# Fitting an antibody to ADP-ribosylation/crystallin J1

How can one binder satisfy charges of both signs while covering the aromatic and aliphatic side chains beside them? That is the problem posed by this site on bacterial ADP-ribosylation/crystallin J1, where a helical surface meets several loops. Every structure and binding outcome here comes from computational prediction, not measurement.

Target sequence: MELFRPVGEKELELIKQAGWRSFPPRLPEQPIFYPVLNARYAGEIAGRWNTKDANSGFKGYVTRFAVEDEYISRFEPHQAGASYHMEYWIPAEELAEFNRHIVGEIEVIQTFE

Starting antibody Fv: VH: QVQLQESGPGLVKPSETLSLTCTVSGFSDDLYDDHWVRQAPGKGLEWLGVIYEDGDTKYNTPFTSRLTISVDTSKNQFSLKLSSVTAADTAVYYCARETLRGLGHWGQGTLVTVSS VL: EIVLTQSPDFQSVTPKEKVTITCRASQSVLLGLHWYQQKPDQSPKLLIKHGKVLLSGIPSRFSGSGSGTDFTLTINSLEAEDAATYYCQQSYTQIYTFGQGTKLEIK

Predicted structure:
């Protein structure tokens, strides 16, 4: 299943250091990891939020990746706004397992500044 | 800083339509959803509904036939219309904006009394 | 509809005491639960999001815990200004619901 995630420059650097195969652990104030179901939604976050966030280095990146269908079927997608604002809610403590089910590499498909 | 302010009549007659406007100032181009919440005197908070940036809406189940939430982006306003009101609709009405998950920005509230 | 049941409905408390307020959801809301404080004649104020994330500017005596169906708001050394009504609210579904509220008064 193809998923997307908007990231800032710091998270992107950690993804690069991990060989483009995993997302970094969440901070204590980030109890949920939010992969999204479409690039449009990820682009809105990266372009509007990450470009204004100091911890993101004022830059936003849309990443694209795939996960095993059987693994992601354990979760329910959530509508967080408009009809295309679809996302999964992955508990931070499950992110290590989530990363093991990523297929191939995490790719940057769009950038914002 | 984002600020919200409710406006509209404080008195509405039974069977008529309650109409309120929320004016948003301090615009940000963050993602947001805009909500209406009410509180009957001495009672708890009751969520009424939401309007998303694309104009789509979701209403609490008891209100689906009476409630309309709309947006006027040219005026930075969103509005509430509640038709066929009764005394049970007497409440303080709040507008609220959700920008970071959770209703972080609230208006001061406006009391609407339904009375003949 | 997801029903949130708070306990207790009312509590009279002494300053400096530890206070706990619970919120039970009728089905799992994962971490889609938030806590609000409302003082008399004021708008609600968001204190804690995602069950445990304290908002900026909220005193560190406030904390939240839990996930799924059982959540707790804790005030570890009650101050007089903490007298208020506290609400939990879920955003797991698109139709948000609030708990019935817990009123704290200073004894």
């Amino acid at each position: 299943m193809e998923l997307f995630r908007p990231v800032g420059e710091k998270e992107l650097e950690l993804i690069k250091q991990a060989g483009w195969r995993s997302f970094p652990p969440r901070l204590p104030e980030q109890p949920i990891f939010y992969p999204v179901l479409n690039a449009r939604y990820a682009g809105e976050i990266a372009g509007r939020w990450n470009t204004k966030d100091a911890n993101s280095g004022f830059k936003g990146y849309v990443t694209r990746f795939a996960v095993e269908d059987e693994y992601i079927s354990r979760f329910e997608p959530h509508q967080a706004g408009a009809s295309y604002h679809m996302e999964y809610w992955i508990p931070a403590e499950e992110l290590a397992e989530f990363n093991r089910h990523i297929v191939g590499e995490i790719e940057v498909i769009q950038t914002f500044e | 800083q984002v600020q919200l302010q409710e406006s509209g009549p404080g008195l509405v007659k039974p069977s008529e339509t309650l109409s309120l406007t929320c004016t948003v100032s301090g615009f940000s181009d963050d993602l947001y959803d805009d909500h209406w919440v009410r509180q009957a005197p001495g009672k708890g908070l009751e969520w009424l509904g939401v309007i998303y940036e694309d104009g789509d809406t979701k209403y609490n189940t008891p209100f689906t036939s009476r409630l309309t939430i709309s947006v006027d982006t040219s005026k930075n306003q969103f509005s509430l219309k509640l038709s066929s009101v009764t005394a049970a609709d007497t409440a303080v009405y709040y507008c609220a904006r959700e920008t970071l998950r959770g209703l972080g920005h609230w208006g001061q509230g406006t009391l609407v009394t339904v009375s003949s | 509809e997801i029903v949130l049941t708070q306990s207790p409905d009312f509590q009279s408390v002494t300053p400096k005491e530890k206070v706990t307020i619970t919120c039970r959801a009728s089905q799992s809301v994962l971490l889609g639960l938030h806590w609000y404080q409302q003082k008399p004649d004021q708008s609600p104020k968001l204190l804690i999001k995602h069950g445990k994330v304290l908002l900026s500017g909220i005193p560190s005596r406030f904390s939240g815990s839990g996930s799924g169906t059982d959540f707790t708001l804790t005030i570890n050394s009650l101050e007089a200004e903490d007298a208020a009504t506290y609400y939990c609210q879920q955003s797991y579904t698109q139709i948000y619901t609030f708990g019935q509220g817990t009123k704290l008064e200073i004894k």

Residues are numbered sequentially along each chain, and the antibody's are marked heavy or light. Each mutant is compared with the parent, the best design so far.

## 1. Heavy G55E and T99I

What happens when CDR-H2 gains an acid through heavy G55E and CDR-H3 loses a hydroxyl through heavy T99I? Predicted affinity rises, and this mutant becomes the parent. Neither position holds a steady contact with the target before or after, so contacts do not explain the gain, and neither edit can take individual credit.

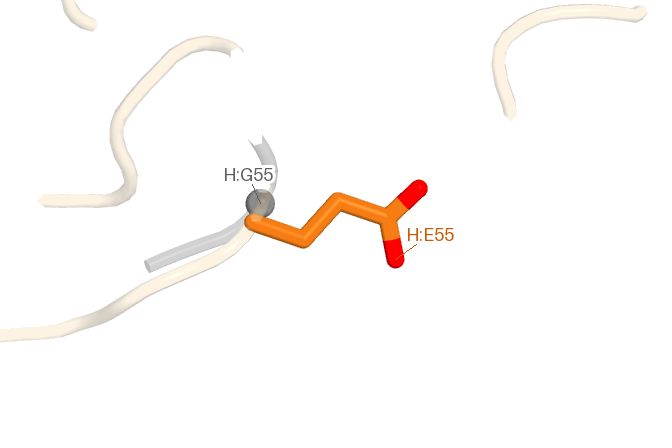
Heavy G55E has no target residue near enough to draw; close-ups show old side chains in gray, new ones in orange and target residues in blue. Only one of the repeated predictions is pictured each time, with dashes for its possible hydrogen bonds; some don't hold up in repeat predictions, and the text doesn't count them.

## 2. Heavy R101Y

Can tyrosine stand in for arginine in CDR-H3? Heavy R101Y is predicted to be harmless but no improvement, so the parent stays. Arginine forms a salt bridge with target Glu87, and both packs against and hydrogen-bonds to target Tyr34. Tyrosine keeps that packing and hydrogen-bonds to the glutamate instead. Elsewhere, heavy Leu31 gains contact with target Tyr41, while light Leu30 and Tyr92 lose target Trp89.

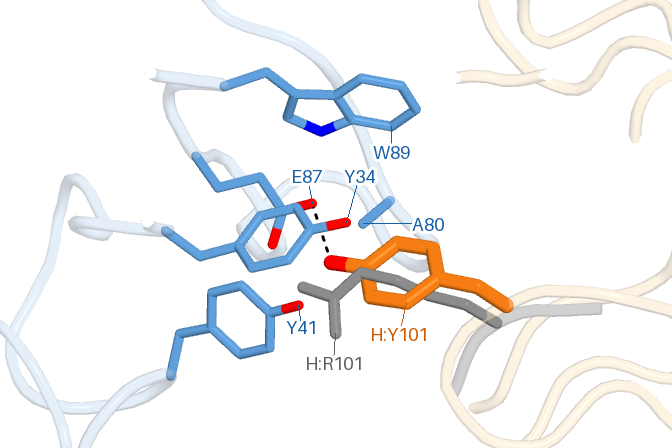
Heavy R101Y with target Tyr34, Glu87 and Trp89.

## 3. Heavy R101I

What about isoleucine at the same position? With heavy R101I, predicted affinity falls sharply, and the antibody cannot be placed reliably on the target. A likely reason is that this short, nonpolar side chain cannot bond to target Glu87 as arginine and tyrosine do.

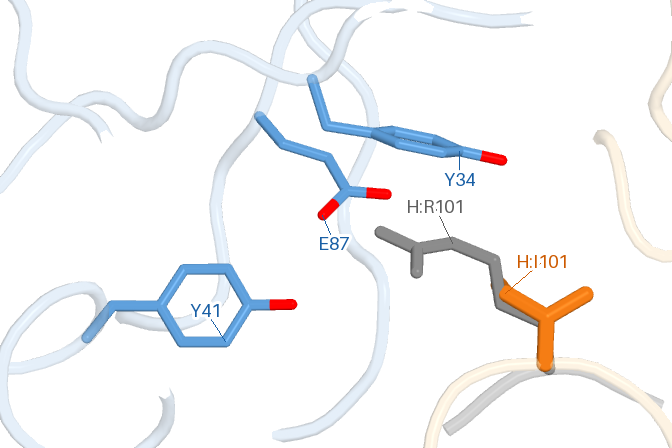
Heavy R101I with target Tyr34, Tyr41 and Glu87.

## 4. Heavy D29S and light H50R

How does a more positive binder fare, with heavy D29S in CDR-H1 and light H50R in CDR-L2? The pair is predicted to weaken binding greatly, leaving no dependable model of the complex. In the parent, heavy Asp29 has a salt bridge to target Lys52 and a backbone hydrogen bond with target Arg48, while light His50 only grazes target Pro31, Ile32 and Tyr34. The lost acid, the added arginine or both could be responsible.

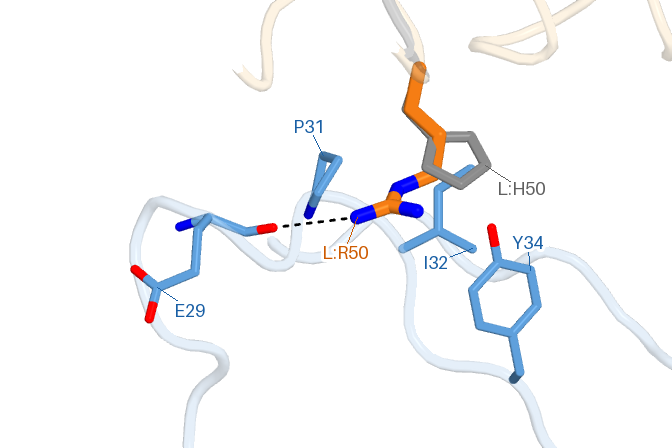
Light H50R with target Glu29, Pro31, Ile32 and Tyr34.

## 5. Heavy D30T

What follows when heavy D30T trades the neighbouring CDR-H1 acid for threonine? The edit is predicted to be helpful and is carried forward. Threonine retains the backbone hydrogen bond to target Arg48 and adds a bond to that residue's own backbone, plausibly through its hydroxyl. Heavy Asp29 also gains a salt bridge with the same arginine.

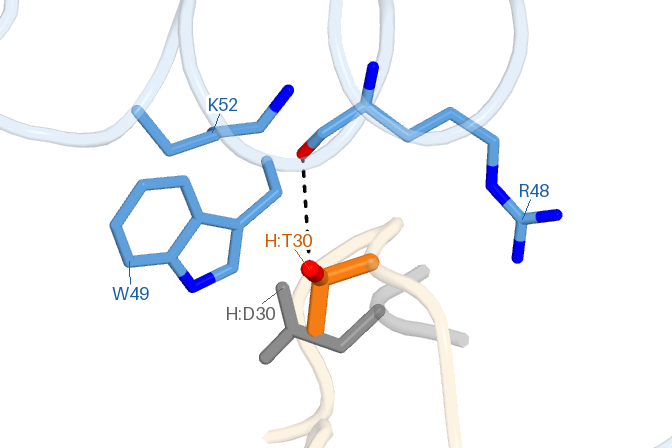
Heavy D30T with target Arg48, Trp49 and Lys52.

## 6. Heavy L31H

Does histidine suit the next position in CDR-H1? Heavy L31H is predicted to be very harmful, and the bound arrangement becomes uncertain. Leucine rests against target Glu44 and Ile45 on the helical surface, where a polar ring probably fits less well than an aliphatic branch.

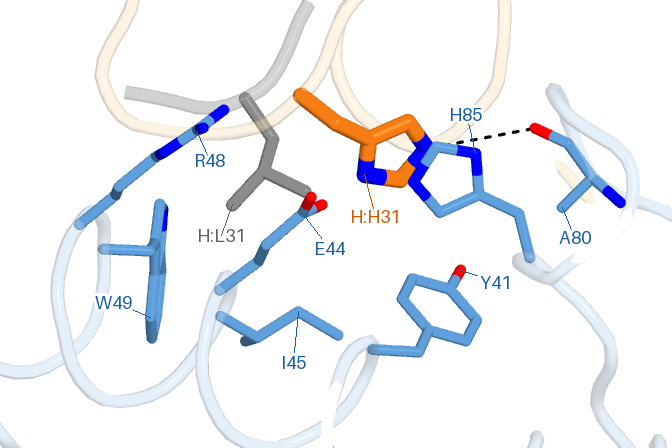
Heavy L31H with target Tyr41, Glu44, Ile45 and Arg48.

## 7. Heavy D33I

What if heavy D33I makes CDR-H1 more hydrophobic? Predicted affinity falls steeply, with no trustworthy placement of the mutant. The aspartate merely brushes target Ala80 and Gly81, so its contacts do not explain so large a loss. It may support the loop's shape, or isoleucine may not fit.

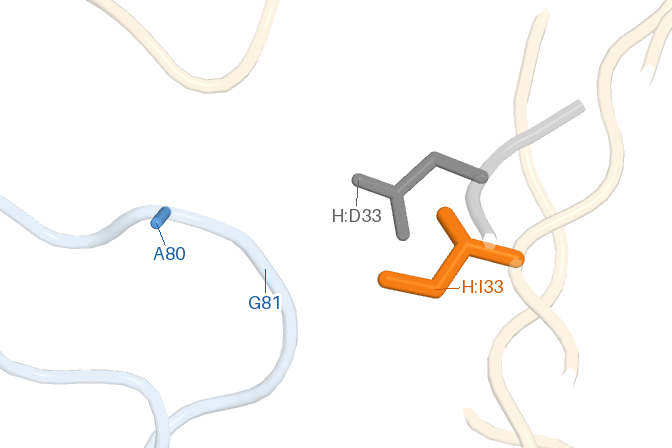
Heavy D33I with target Ala80 and Gly81.

## 8. Light H50F and S91R

What do light H50F in CDR-L2 and light S91R in CDR-L3 do together? Predicted affinity is about unchanged, and neither edit is kept. Histidine lies against target Pro31, whereas phenylalanine meets target Ile32 and Tyr34. Arginine packs against target Trp89, which serine scarcely reaches. Light Gln94 gains a hydrogen bond to target Gln79, and heavy Glu53 no longer sits close to the like charge of target Glu44, yet these changes bring no net benefit.

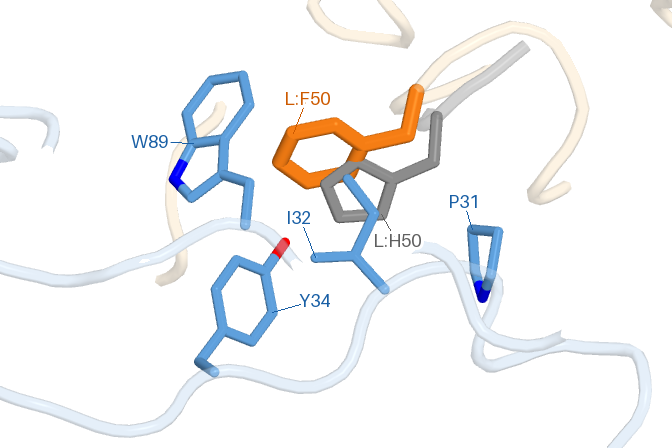
Light H50F with target Pro31, Ile32, Tyr34 and Trp89.

## 9. Heavy E53P

How does CDR-H2 respond to proline in place of glutamate? Heavy E53P is predicted to weaken binding. Glutamate sits awkwardly near target Glu44 but forms a salt bridge with target Arg48; proline hardly meets either. Heavy Asp54 also loses target Ala82, although light Gln94 gains a hydrogen bond to the backbone of target Gly81. The bridge may outweigh the repulsion, or proline may distort the loop.

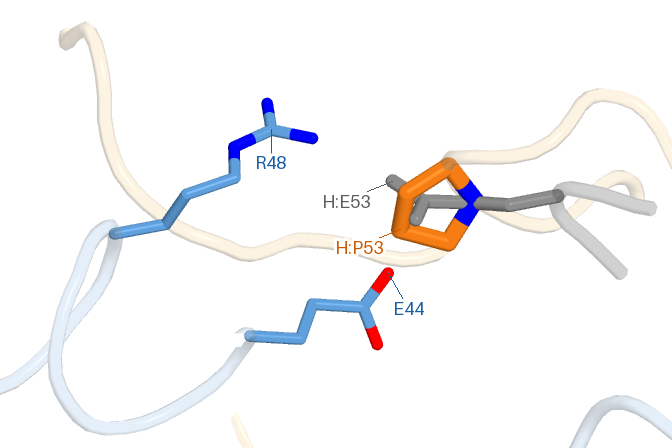
Heavy E53P with target Glu44 and Arg48.

## 10. Light S91Y

What does light S91Y, an aromatic edit in CDR-L3, do alone? It is predicted to strengthen binding and joins the parent. Tyrosine turns serine's glancing contact with target Trp89 into packing, and light Gln94 hydrogen-bonds to the backbone of target Gly81. A ring may suit the tryptophan better than arginine does, though the second edit in mutant 8 clouds that comparison.

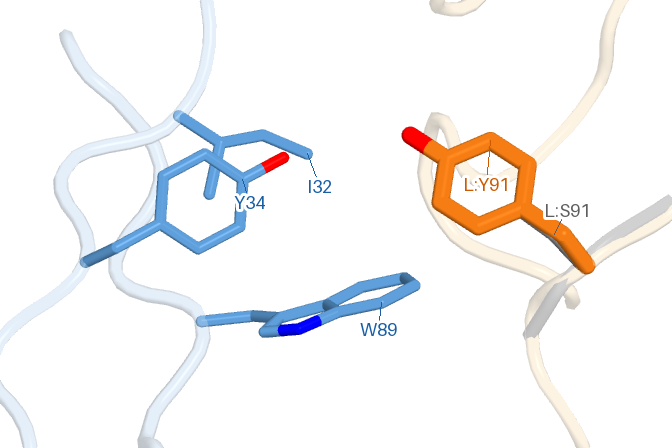
Light S91Y with target Ile32, Tyr34 and Trp89.

## 11. Heavy G102V

Does it matter if a CDR-H3 glycine becomes valine? With heavy G102V, predicted affinity rises, giving a new parent. Neither residue consistently touches the target, but heavy Leu31 now packs against target Tyr41, and heavy Leu100 against target Ile45. Valine may act indirectly by restricting a flexible loop.

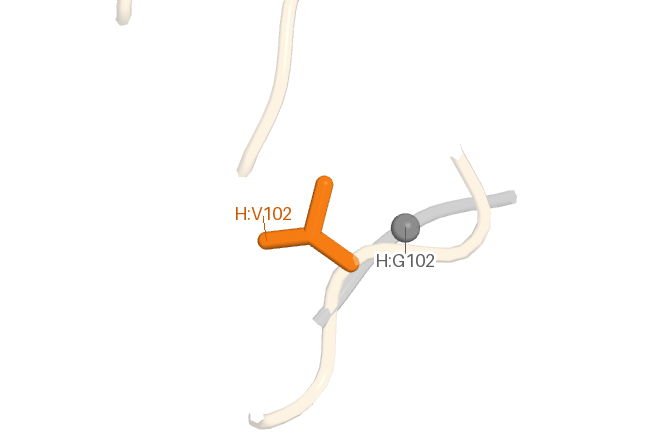
Heavy G102V, with no target residue near enough to draw.

## 12. Heavy Y52I

Can an aliphatic side chain replace the tyrosine in CDR-H2? Heavy Y52I is predicted to be harmful. Both residues lie against target Gly81 and Ala82, but in the mutant heavy Leu31 loses target Tyr41 and heavy Asp54 loses target Ala82. The ring perhaps helps position its neighbours.

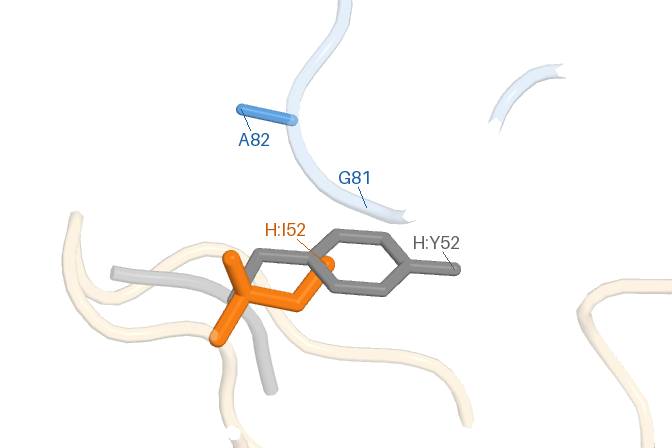
Heavy Y52I with target Gly81 and Ala82.

## 13. Light Q94Y

What comes of another CDR-L3 tyrosine, through light Q94Y? Predicted affinity falls. Glutamine rests against target Gln79, while tyrosine finds no lasting partner, suggesting that the slimmer, flexible side chain fits this loop better.

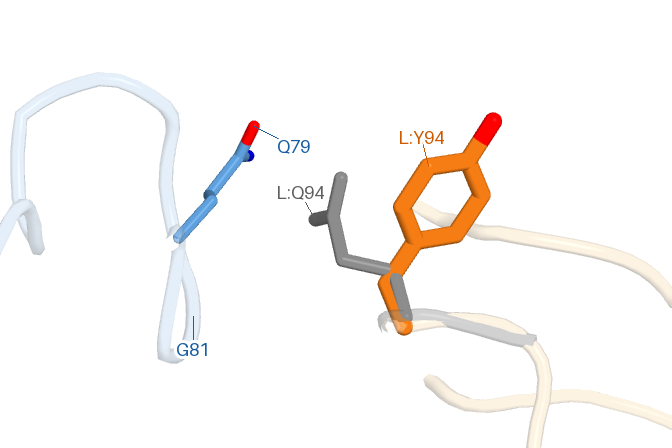
Light Q94Y with target Gln79 and Gly81.

## 14. Heavy R101M

Can methionine, long and flexible, do the work of the CDR-H3 arginine? Heavy R101M is predicted to weaken binding. Methionine keeps contact with target Tyr34 and packs against target Ala80, Glu87 and Trp89, but the salt bridge disappears and heavy Leu100 loses target Ile45. Alongside the tyrosine and isoleucine mutants, this suggests that packing cannot replace a polar bond to target Glu87.

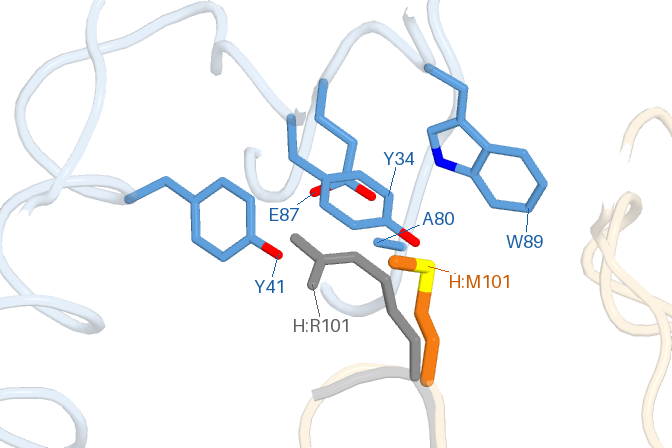
Heavy R101M with target Tyr34, Ala80, Glu87 and Trp89.

## 15. Heavy D29L

What happens when heavy D29L swaps a CDR-H1 acid for a similarly shaped hydrocarbon? Predicted affinity falls, and the parent stays. Aspartate makes a salt bridge with target Arg48 and a backbone hydrogen bond with target Lys52; leucine only leans on the lysine. Heavy Thr30 also loses its hydrogen bonds to target Arg48, so the acid probably helps anchor this stretch.

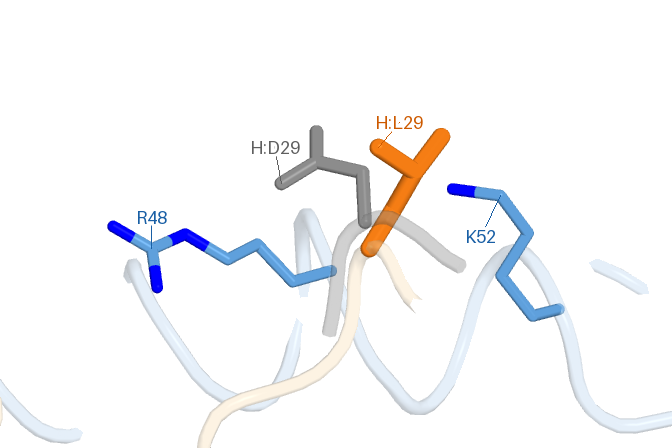
Heavy D29L with target Arg48 and Lys52.

## What the target wants

The best design is mutant 11, carrying heavy D30T, G55E, T99I and G102V with light S91Y. Its predicted binding is far stronger than that of the starting antibody, and its interface is modelled with confidence.

Final sequence: VH: QVQLQESGPGLVKPSETLSLTCTVSGFSDTLYDDHWVRQAPGKGLEWLGVIYEDEDTKYNTPFTSRLTISVDTSKNQFSLKLSSVTAADTAVYYCAREILRVLGHWGQGTLVTVSS VL: EIVLTQSPDFQSVTPKEKVTITCRASQSVLLGLHWYQQKPDQSPKLLIKHGKVLLSGIPSRFSGSGSGTDFTLTINSLEAEDAATYYCQQYYTQIYTFGQGTKLEIK

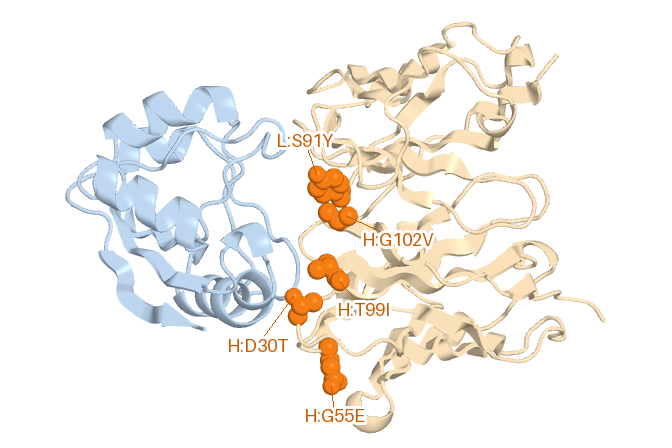
The final complex, with the target pale blue, the binder pale orange and side chains that differ from the start as orange spheres.

Along the helical surface, the predictions favor acids at heavy 29 and 53 and threonine at heavy 30, all engaging target Arg48. Beside them, heavy Leu31 and Leu100 cover the patch formed by target Tyr41, Ile45 and Trp49. Against the loops, they favor a side chain at heavy 101 that can both pack against target Tyr34 and bond to target Glu87, as arginine or tyrosine does. They also favor tyrosine at light 91 against target Trp89, tyrosine at heavy 52 over target Gly81 and Ala82, and glutamine at light 94 beside target Gln79. Away from direct contact, heavy Val102 and the heavy Glu55 and Ile99 pair are predicted to help.

The predictions argue against histidine at heavy 31, isoleucine at heavy 33 or 52, tyrosine at light 94, and nonpolar replacements for the salt-bridging residues at heavy 29, 53 and 101.